User: The surface this nanobody covers is a mostly helical patch of Mediator of RNA polymerase II transcription subunit 21, from Sordariales.

Target: MATDKNSTCDCWAATIRVVNQSKAACRQQEQEQQQQQSGKPGPPGQDKDKPDAVPGTDTSSSSSSAKHTTTTTAPSIGDLLVLGQNLAQHWDALNHCAASESATHYARPMAVQLVTDALERTTDLYDDAIARVLAAPAGAAHIDPTFLGSMQLDEAEAAVVAREAMRYVVGRLAGVLRAIEAEVAGYDREDKGRQVEDEVRLAGLGERLRQLERSLEGLGQGQVV

Starting nanobody: QVQLVESGGGLVQAGGTLKLSCAASGSVSRLRLMAWYRQAPGKQRELVASITSRGTIDYADSVKGRFTISKDNAENTLYLRMNSLKPEDTAVYYCKALIWLGGSLYEYWGQGTQVTVSS

In silico complex, binder last:
Amino acid sequence: MATDKNSTCDCWAATIRVVNQSKAACRQQEQEQQQQQSGKPGPPGQDKDKPDAVPGTDTSSSSSSAKHTTTTTAPSIGDLLVLGQNLAQHWDALNHCAASESATHYARPMAVQLVTDALERTTDLYDDAIARVLAAPAGAAHIDPTFLGSMQLDEAEAAVVAREAMRYVVGRLAGVLRAIEAEVAGYDREDKGRQVEDEVRLAGLGERLRQLERSLEGLGQGQVV
Amino acid sequence: QVQLVESGGGLVQAGGTLKLSCAASGSVSRLRLMAWYRQAPGKQRELVASITSRGTIDYADSVKGRFTISKDNAENTLYLRMNSLKPEDTAVYYCKALIWLGGSLYEYWGQGTQVTVSS
């Protein structure tokens, strides 16, 4: 889309979209955790009065077995890869927006803060997913069917591809975080208390991303999981 | 730094129930995951169930619907409730924890507890 003449072109809307994607993934994971923690069927008999069963999710969409469509599961590795890739691509777009050259400095600090928030949420989700993969890589039920061309990979092959893809995206996100750290270090020095809080937050997040990257690099070096 | 002590194993008839416990002590604040594994004679150790520090749970297909993993964060104790036990569940059950230390991820294992299911 052509950039508008205003200071925010399309970058602001795209930032909000990435933030919302990260929030949605977190809500999905929280719903799955609540379901697993409850362990009990819902209260008896009350669900027949769900607010008018709107036919928005009818079965017209799939002939291929709608029964596996219970959709309260945590985000898959594929979903997380898409989320991380979108975040890194959006950061690249923010850095190459020609319309934001001089007039968007105040908008840029807000966008950088929102990207940082999304990056932190994404890191939380990756942290969780990586621990699960390291515990049971061959049996990770949330790995999507994986193909190389027309060939479907088996579970072991799919797990290797998933781990390498996660490592690559984590590396990109660590790079985004480093760029944010450098930029924030040059921000408003008059509010030194806020500056220190921001720098501490970013340093902690950077350490987490580097630790995740290292753990994925070690998976093929005989680390017992 | 971290010790894992399993208990609750024993002999039970098919269809029976057991509850395993794993008490974790030491520097457990950086725990990322705890899990139960089992190893039957002559077989490789396999994951049975896991729970992450954020509460996400996974089960092996062979135990879904029969086993329930849970964790008491106040006591740092991991549980495995095993219902509808089958002779195929006979194994030594091990507790494992994944913990971040000094920028590296380490695993710790318990000593194991025997579960025997008679037909």
């Amino acid at each position: 889309m052509a950039t508008d003449k205003n200071s925010t072109c399309d970058c602001w809307a795209a930032t909000i979209r990435v933030v919302n994607q990260s929030k949605a993934a977190c809500r999905q994971q929280e719903q799955e955790q609540q379901q697993q923690q409850s362990g009990k069927p819902g209260p008896p008999g009350q669900d027949k009065d769900k607010p008018d069963a709107v036919p928005g999710t009818d079965t017209s969409s799939s002939s291929s077995s709608a029964k596996h469509t219970t959709t309260t599961t945590a985000p898959s590795i594929g979903d997380l890869l898409v989320l991380g890739q979108n975040l890194a691509q959006h950061w690249d777009a923010l850095n190459h927006c020609a319309a934001s050259e001089s007039a968007t400095h105040y908008a840029r600090p807000m966008a950088v803060q929102l990207v940082t928030d999304a990056l932190e949420r994404t890191t939380d989700l990756y942290d969780d997913a990586i621990a699960r993969v390291l515990a049971a890589p061959a049996g990770a039920a949330h790995i999507d069917p994986t193909f190389l061309g027309s060939m479907q990979l088996d579970e072991a092959e799919a797990a290797v591809v998933a781990r390498e893809a996660m490592r690559y995206v984590v590396g990109r996100l660590a790079g985004v975080l480093r760029a944010i750290e450098a930029e924030v270090a040059g921000y408003d020095r008059e509010d030194k208390g806020r500056q220190v809080e921001d720098e501490v937050r970013l340093a902690g997040l950077g350490e987490r991303l580097r630790q995740l990257e290292r753990s994925l690099e070690g998976l093929g070096q005989g680390q017992v999981v | 730094q971290v010790q894992l002590v399993e208990s609750g194993g024993g002999l039970v008839q098919a269809g029976g129930t057991l509850k395993l416990s794993c008490a974790a002590s030491g520097s457990v604040s950086r725990l990322r995951l705890m899990a139960w594994y089992r190893q039957a004679p002559g077989k490789q150790r396999e994951l049975v169930a896991s729970i992450t520090s954020r509460g996400t749970i996974d089960y092996a297909d062979s135990v879904k619907g029969r086993f329930t993993i849970s964790k008491d964060n106040a006591e740092n104790t991991l549980y495995l409730r095993m219902n509808s036990l089958k002779p195929e569940d006979t194994a030594v059950y091990y507790c494992k924890a994944l913990i971040w230390l000094g920028g590296s991820l380490y695993e710790y294992w318990g000593q194991g507890t025997q579960v025997t299911v008679s037909s």

How do they meet?

Model: CDR1 and CDR2 face a target helix bearing acidic D124, D127 and D128, basic R132, and small, nonpolar A131 and A135. CDR3 reaches target Q211 and S215. Numbering is sequential along each chain, not an antibody scheme. All structures and binding outcomes here come from computation rather than measurement.

User: The first trial changes R to K at position 54, S to R at position 104 and Y to N at position 106. What happens?

Model: In CDR2, R54 forms a salt bridge with target D124 and contacts Q33 and D128, while the two CDR3 residues lack steady partners. Predicted affinity decreases. K54 only grazes those target residues, though R104 hydrogen-bonds to target G218's backbone and N106 meets target G220. No single substitution can be blamed. The starting design remains the parent, the best so far.

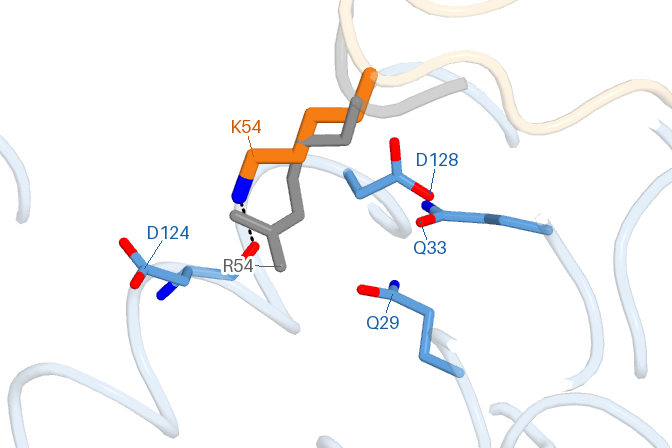
R to K at position 54, old side chain gray and new orange, with target Q29, Q33, D124 and D128 in blue. In every panel, a dashed line is a polar contact in that particular model; a bond that most other predictions lack is treated as absent in the text.

User: What about the same substitutions at 104 and 106, with R to K at position 32?

Model: R32 in CDR1 pairs with target D127. This combination is predicted to boost binding and becomes the parent. K32 keeps the salt bridge, R104 bonds to target G218's backbone, and both R104 and N106 touch target G220. The binder shifts, bringing its R30 to target Q211 and its W100 to target R214. The broader contact may explain the gain.

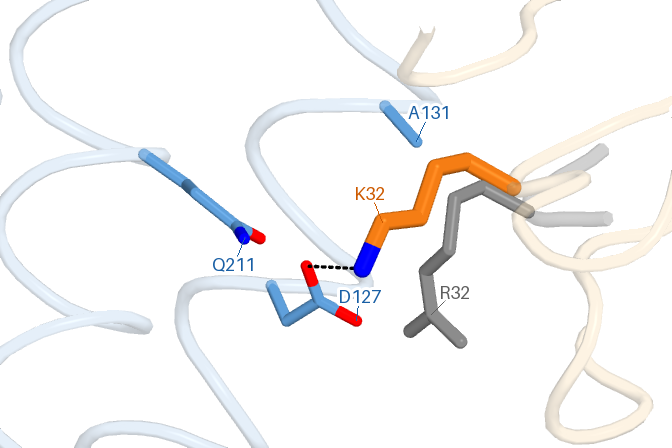
R to K at position 32, with target D127, A131 and Q211.

User: And T to R at position 52?

Model: T52 in CDR2 hydrogen-bonds to target D128 and rests against R132. The predicted effect is strongly negative. The binder docks differently, with R52 meeting target E199 and V200. A long, positive side chain probably fits poorly beside target R132.

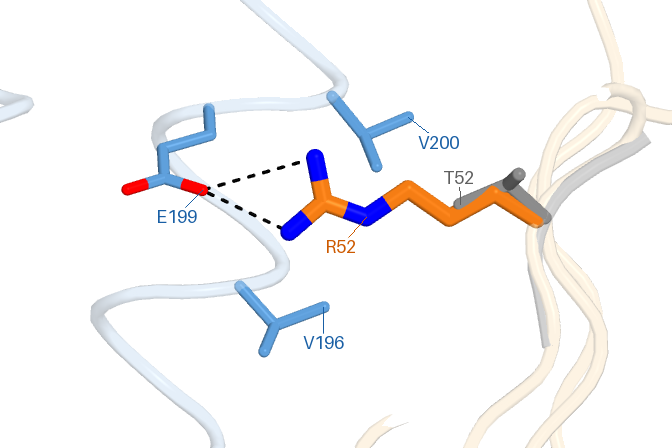
T to R at position 52, with the old binder laid onto the new pose, near target V196, E199 and V200.

User: How about R to K at position 54, W to F at position 100 and L to E at position 105?

Model: R54 pairs with target D124. In CDR3, W100 lies against target Q211 and R214, and L105 against target S215 and L219. Predicted affinity decreases sharply, and no reliable placement emerges. A smaller ring or a charge beside target L219 could be costly, but these effects are not separated.

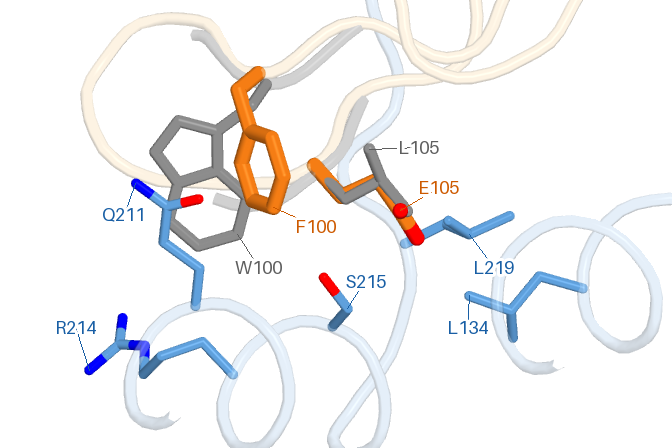
L to E at position 105 and W to F at position 100, overlaid on the parent's pose, with target Q211, R214, S215 and L219.

User: What does L to M at position 33 do?

Model: L33 in CDR1 sits against target A131 and A135. Methionine is predicted to diminish binding greatly, leaving the pose uncertain. It is also nonpolar, so leucine's branched shape seems to matter.

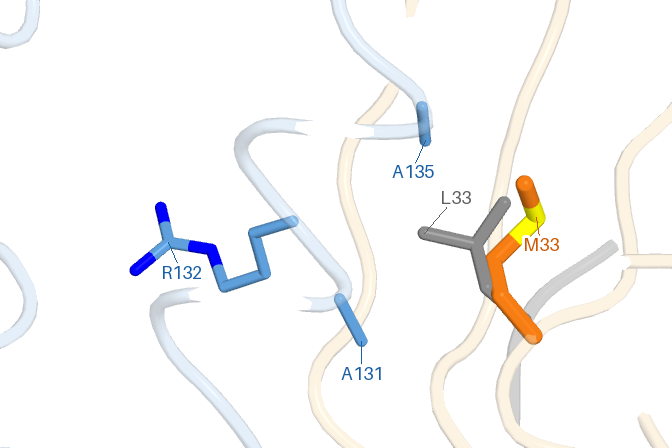
L to M at position 33, with target A131, R132 and A135.

User: Next, R to Q at position 30, K to V at position 96 and L to V at position 98?

Model: R30 in CDR1 hydrogen-bonds to target Q211. In CDR3, K96 skims target L134 and A135, and L98 contacts target L219. The predicted effect is very negative, with no dependable pose. Valine at 98 may be too short to reach, though any of these substitutions could contribute.

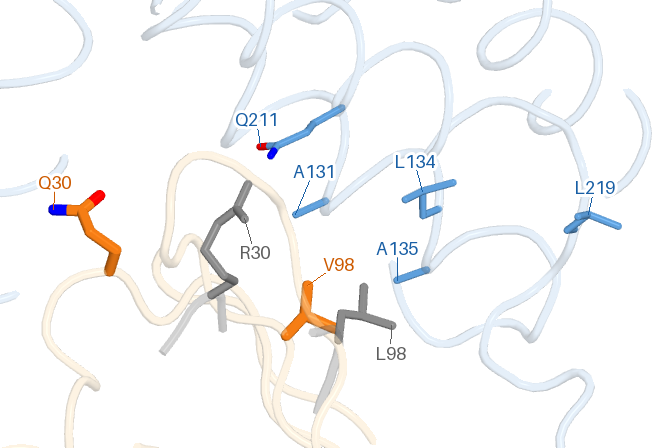
L to V at position 98 and R to Q at position 30, with target L134, A135, Q211 and L219.

User: What of R to S at position 54, G to I at position 103 and L to Y at position 105?

Model: R54 bridges to target D124, G103 in CDR3 brushes target R214, and L105 touches target S215 and L219. Predicted affinity decreases steeply, and the binder cannot be placed with confidence. Lost charge pairing or extra bulk in CDR3 might be responsible.

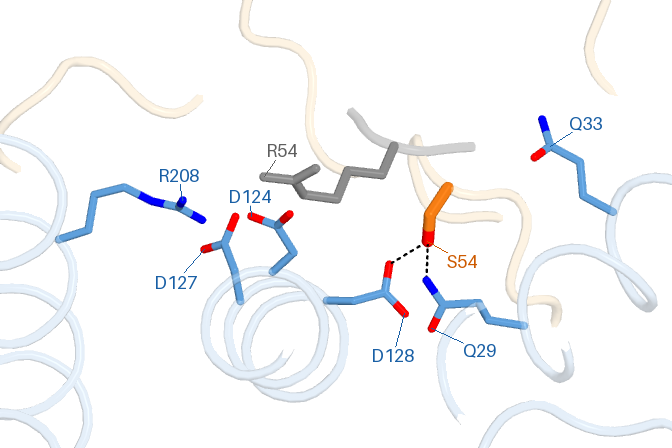
R to S at position 54, with target Q33, D124, D128 and R208.

User: And Y to R at position 108?

Model: Y108 in CDR3 lies along target G222 and Q223. The substitution is predicted to diminish binding markedly. R108 only grazes target Q221, and the shifted binder loses the contacts of its R30, L98 and W100 with target Q211, L219 and R214, respectively, while L98 gains target A131. The flat ring probably steadies CDR3 against this loop.

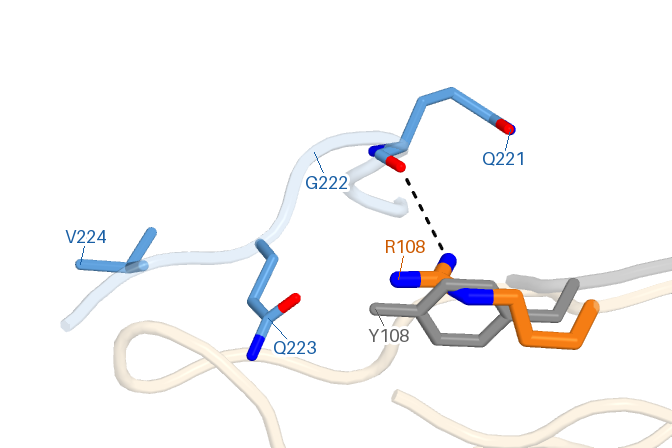
Y to R at position 108, with target Q221 through V224.

User: How does G to D at position 102 fare?

Model: G102 in CDR3 has no lasting target contact. Predicted affinity increases, making this the parent. D102 has no steady partner either. Elsewhere, binder D58 gains target H142, and binder R104 approaches the like-charged target R214. These contacts do not clearly explain the gain.

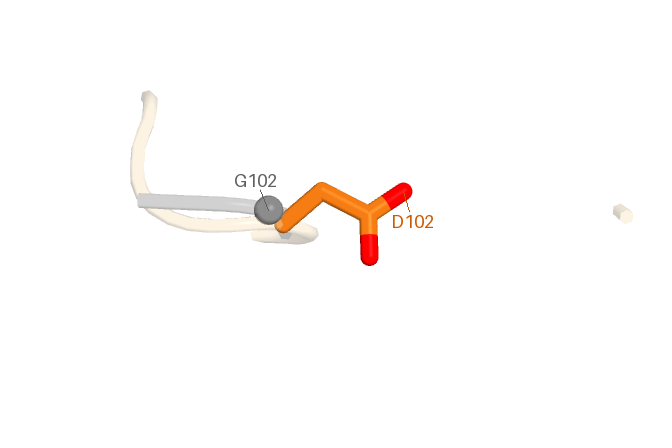
G to D at position 102, with no target residue close enough to draw.

User: What about R to K at position 54 alone?

Model: R54 pairs with target D124, touches D128 and lies near the target's positive R208. Predicted affinity is essentially unchanged, so the parent stays. K54 trades the salt bridge for a hydrogen bond to target D124's backbone, and binder D58 loses target H142. The bridge thus seems dispensable in this parent, at least with lysine present.

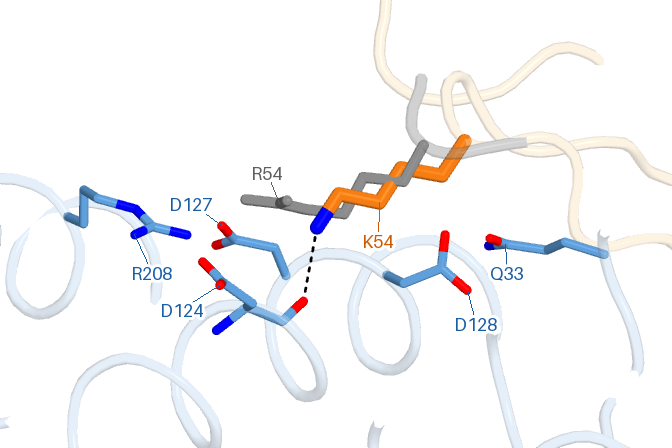
R to K at position 54, with target Q33, D124, D128 and R208.

User: Then D to E at position 58, W to I at position 100 and L to V at position 105?

Model: D58 in CDR2 pairs with target R132, while W100 and L105 cover target Q211, R214, S215 and L219. A large negative effect is predicted. E58 keeps the salt bridge, but the pose shifts: I100 meets target S215, and V105 meets target L134 and S215. Binder L98 also loses target L219. The smaller side chains may fill this surface poorly, though neither is tested alone.

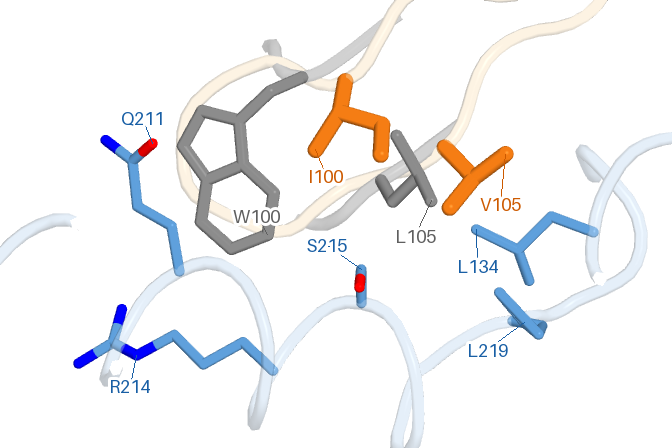
L to V at position 105 and W to I at position 100, with target L134, Q211, R214, S215 and L219.

User: And R to G at position 30?

Model: R30 hydrogen-bonds to target Q211. The predicted effect is about neutral, and the parent is retained. G30 makes no stable contact, and binder E107 loses its hold on target Q221, suggesting that neither interaction is essential.

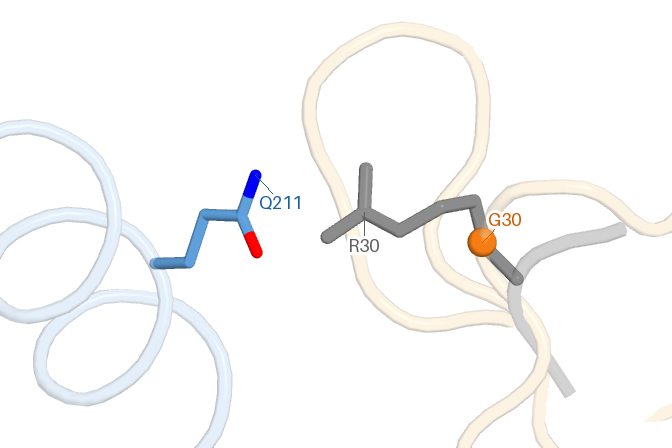
R to G at position 30, with target Q211.

User: What follows from L to S at position 33?

Model: L33 covers target A131 and A135. Predicted affinity decreases greatly, with no trustworthy pose. Small, polar serine probably leaves the alanines uncovered. Taken with methionine, this suggests a need for both shape and nonpolar character.

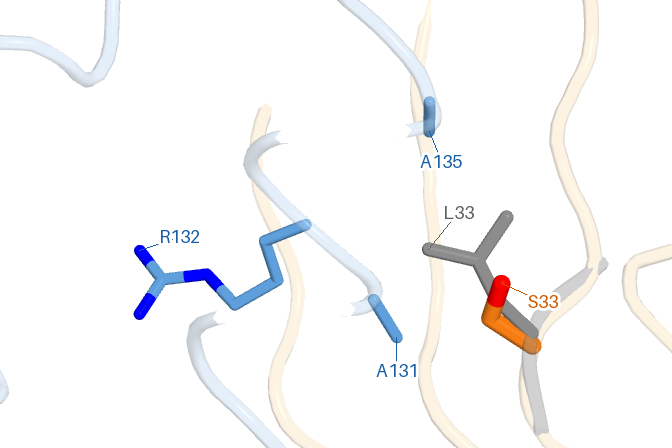
L to S at position 33, overlaid on the parent's pose, with target A131, R132 and A135.

User: How about T to M at position 52, R to Y at position 54 and Y to I at position 59?

Model: In CDR2, T52 bonds to target D128, R54 pairs with target D124, and Y59 lightly touches target A141. Together, the substitutions are predicted to diminish binding severely, and the pose is unresolved. Losing threonine's compact hydroxyl group is a plausible cause, consistent with arginine at 52, but it is not isolated.

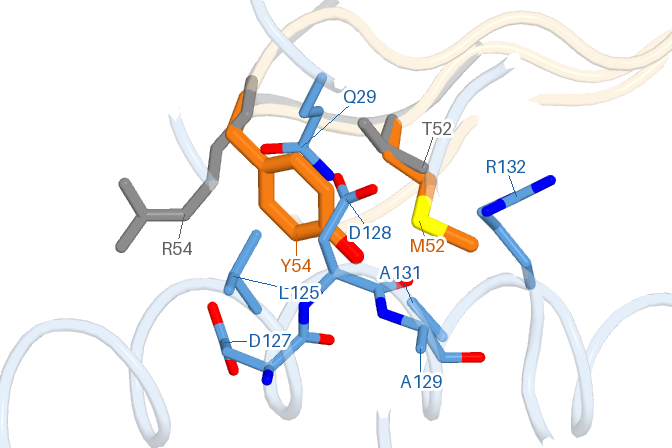
R to Y at position 54 and T to M at position 52, overlaid on the parent's pose, with target Q29, D127, D128 and R132.

User: And I to N at position 57?

Model: I57 in CDR2 leans on target Q36 and hydrogen-bonds to it through the backbone. The predicted effect is heavily negative. N57 keeps both contacts, yet the binder shifts, separating its L98 from target L219 and its R104 from target G220. Isoleucine may support CDR2's shape, but the local contacts offer no explanation.

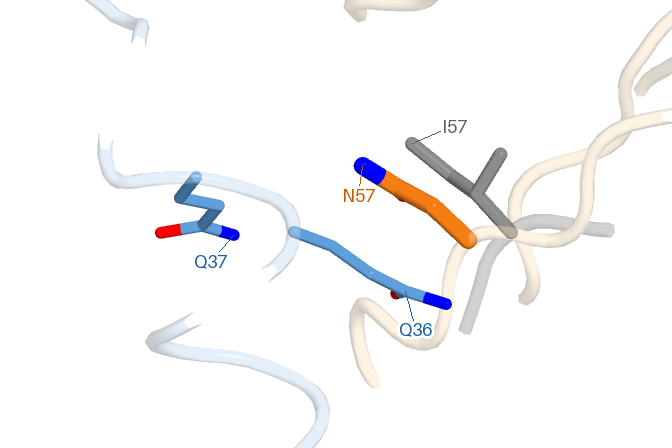
I to N at position 57, with target Q36 and Q37.

User: Which design is best overall?

Model: It carries R to K at position 32, G to D at position 102, S to R at position 104 and Y to N at position 106. Its predicted affinity exceeds that of the start, and its modelled interface is moderately confident.

Final sequence: QVQLVESGGGLVQAGGTLKLSCAASGSVSRLKLMAWYRQAPGKQRELVASITSRGTIDYADSVKGRFTISKDNAENTLYLRMNSLKPEDTAVYYCKALIWLDGRLNEYWGQGTQVTVSS

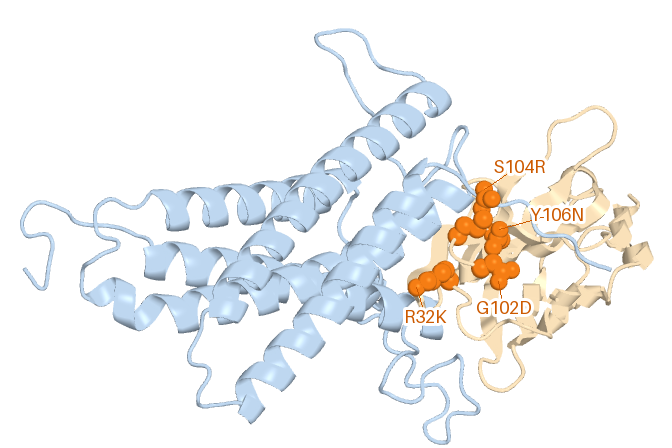
The final complex, target pale blue and binder pale orange, with side chains that differ from the start as orange spheres.

User: What does this target want from a binder?

Model: The predictions favor leucine at 33 over target A131 and A135, compact threonine at 52 beside target D128, and isoleucine at 57 by target Q36. The best design also keeps complementary charges: positive residues at 32 and 54 facing target D127 and D124, and an acid at 58 facing target R132.

In CDR3, they favor tyrosine at 108 along the target's terminal loop and aspartate at 102. Bulky, nonpolar L98, W100 and L105, along with R104 and N106, are supported only by combined substitutions. Position 30 tolerates glycine. The predictions argue against long side chains at 52, methionine or serine at 33, asparagine at 57 and arginine at 108, and more tentatively against shrinking or charging CDR3's nonpolar contacts.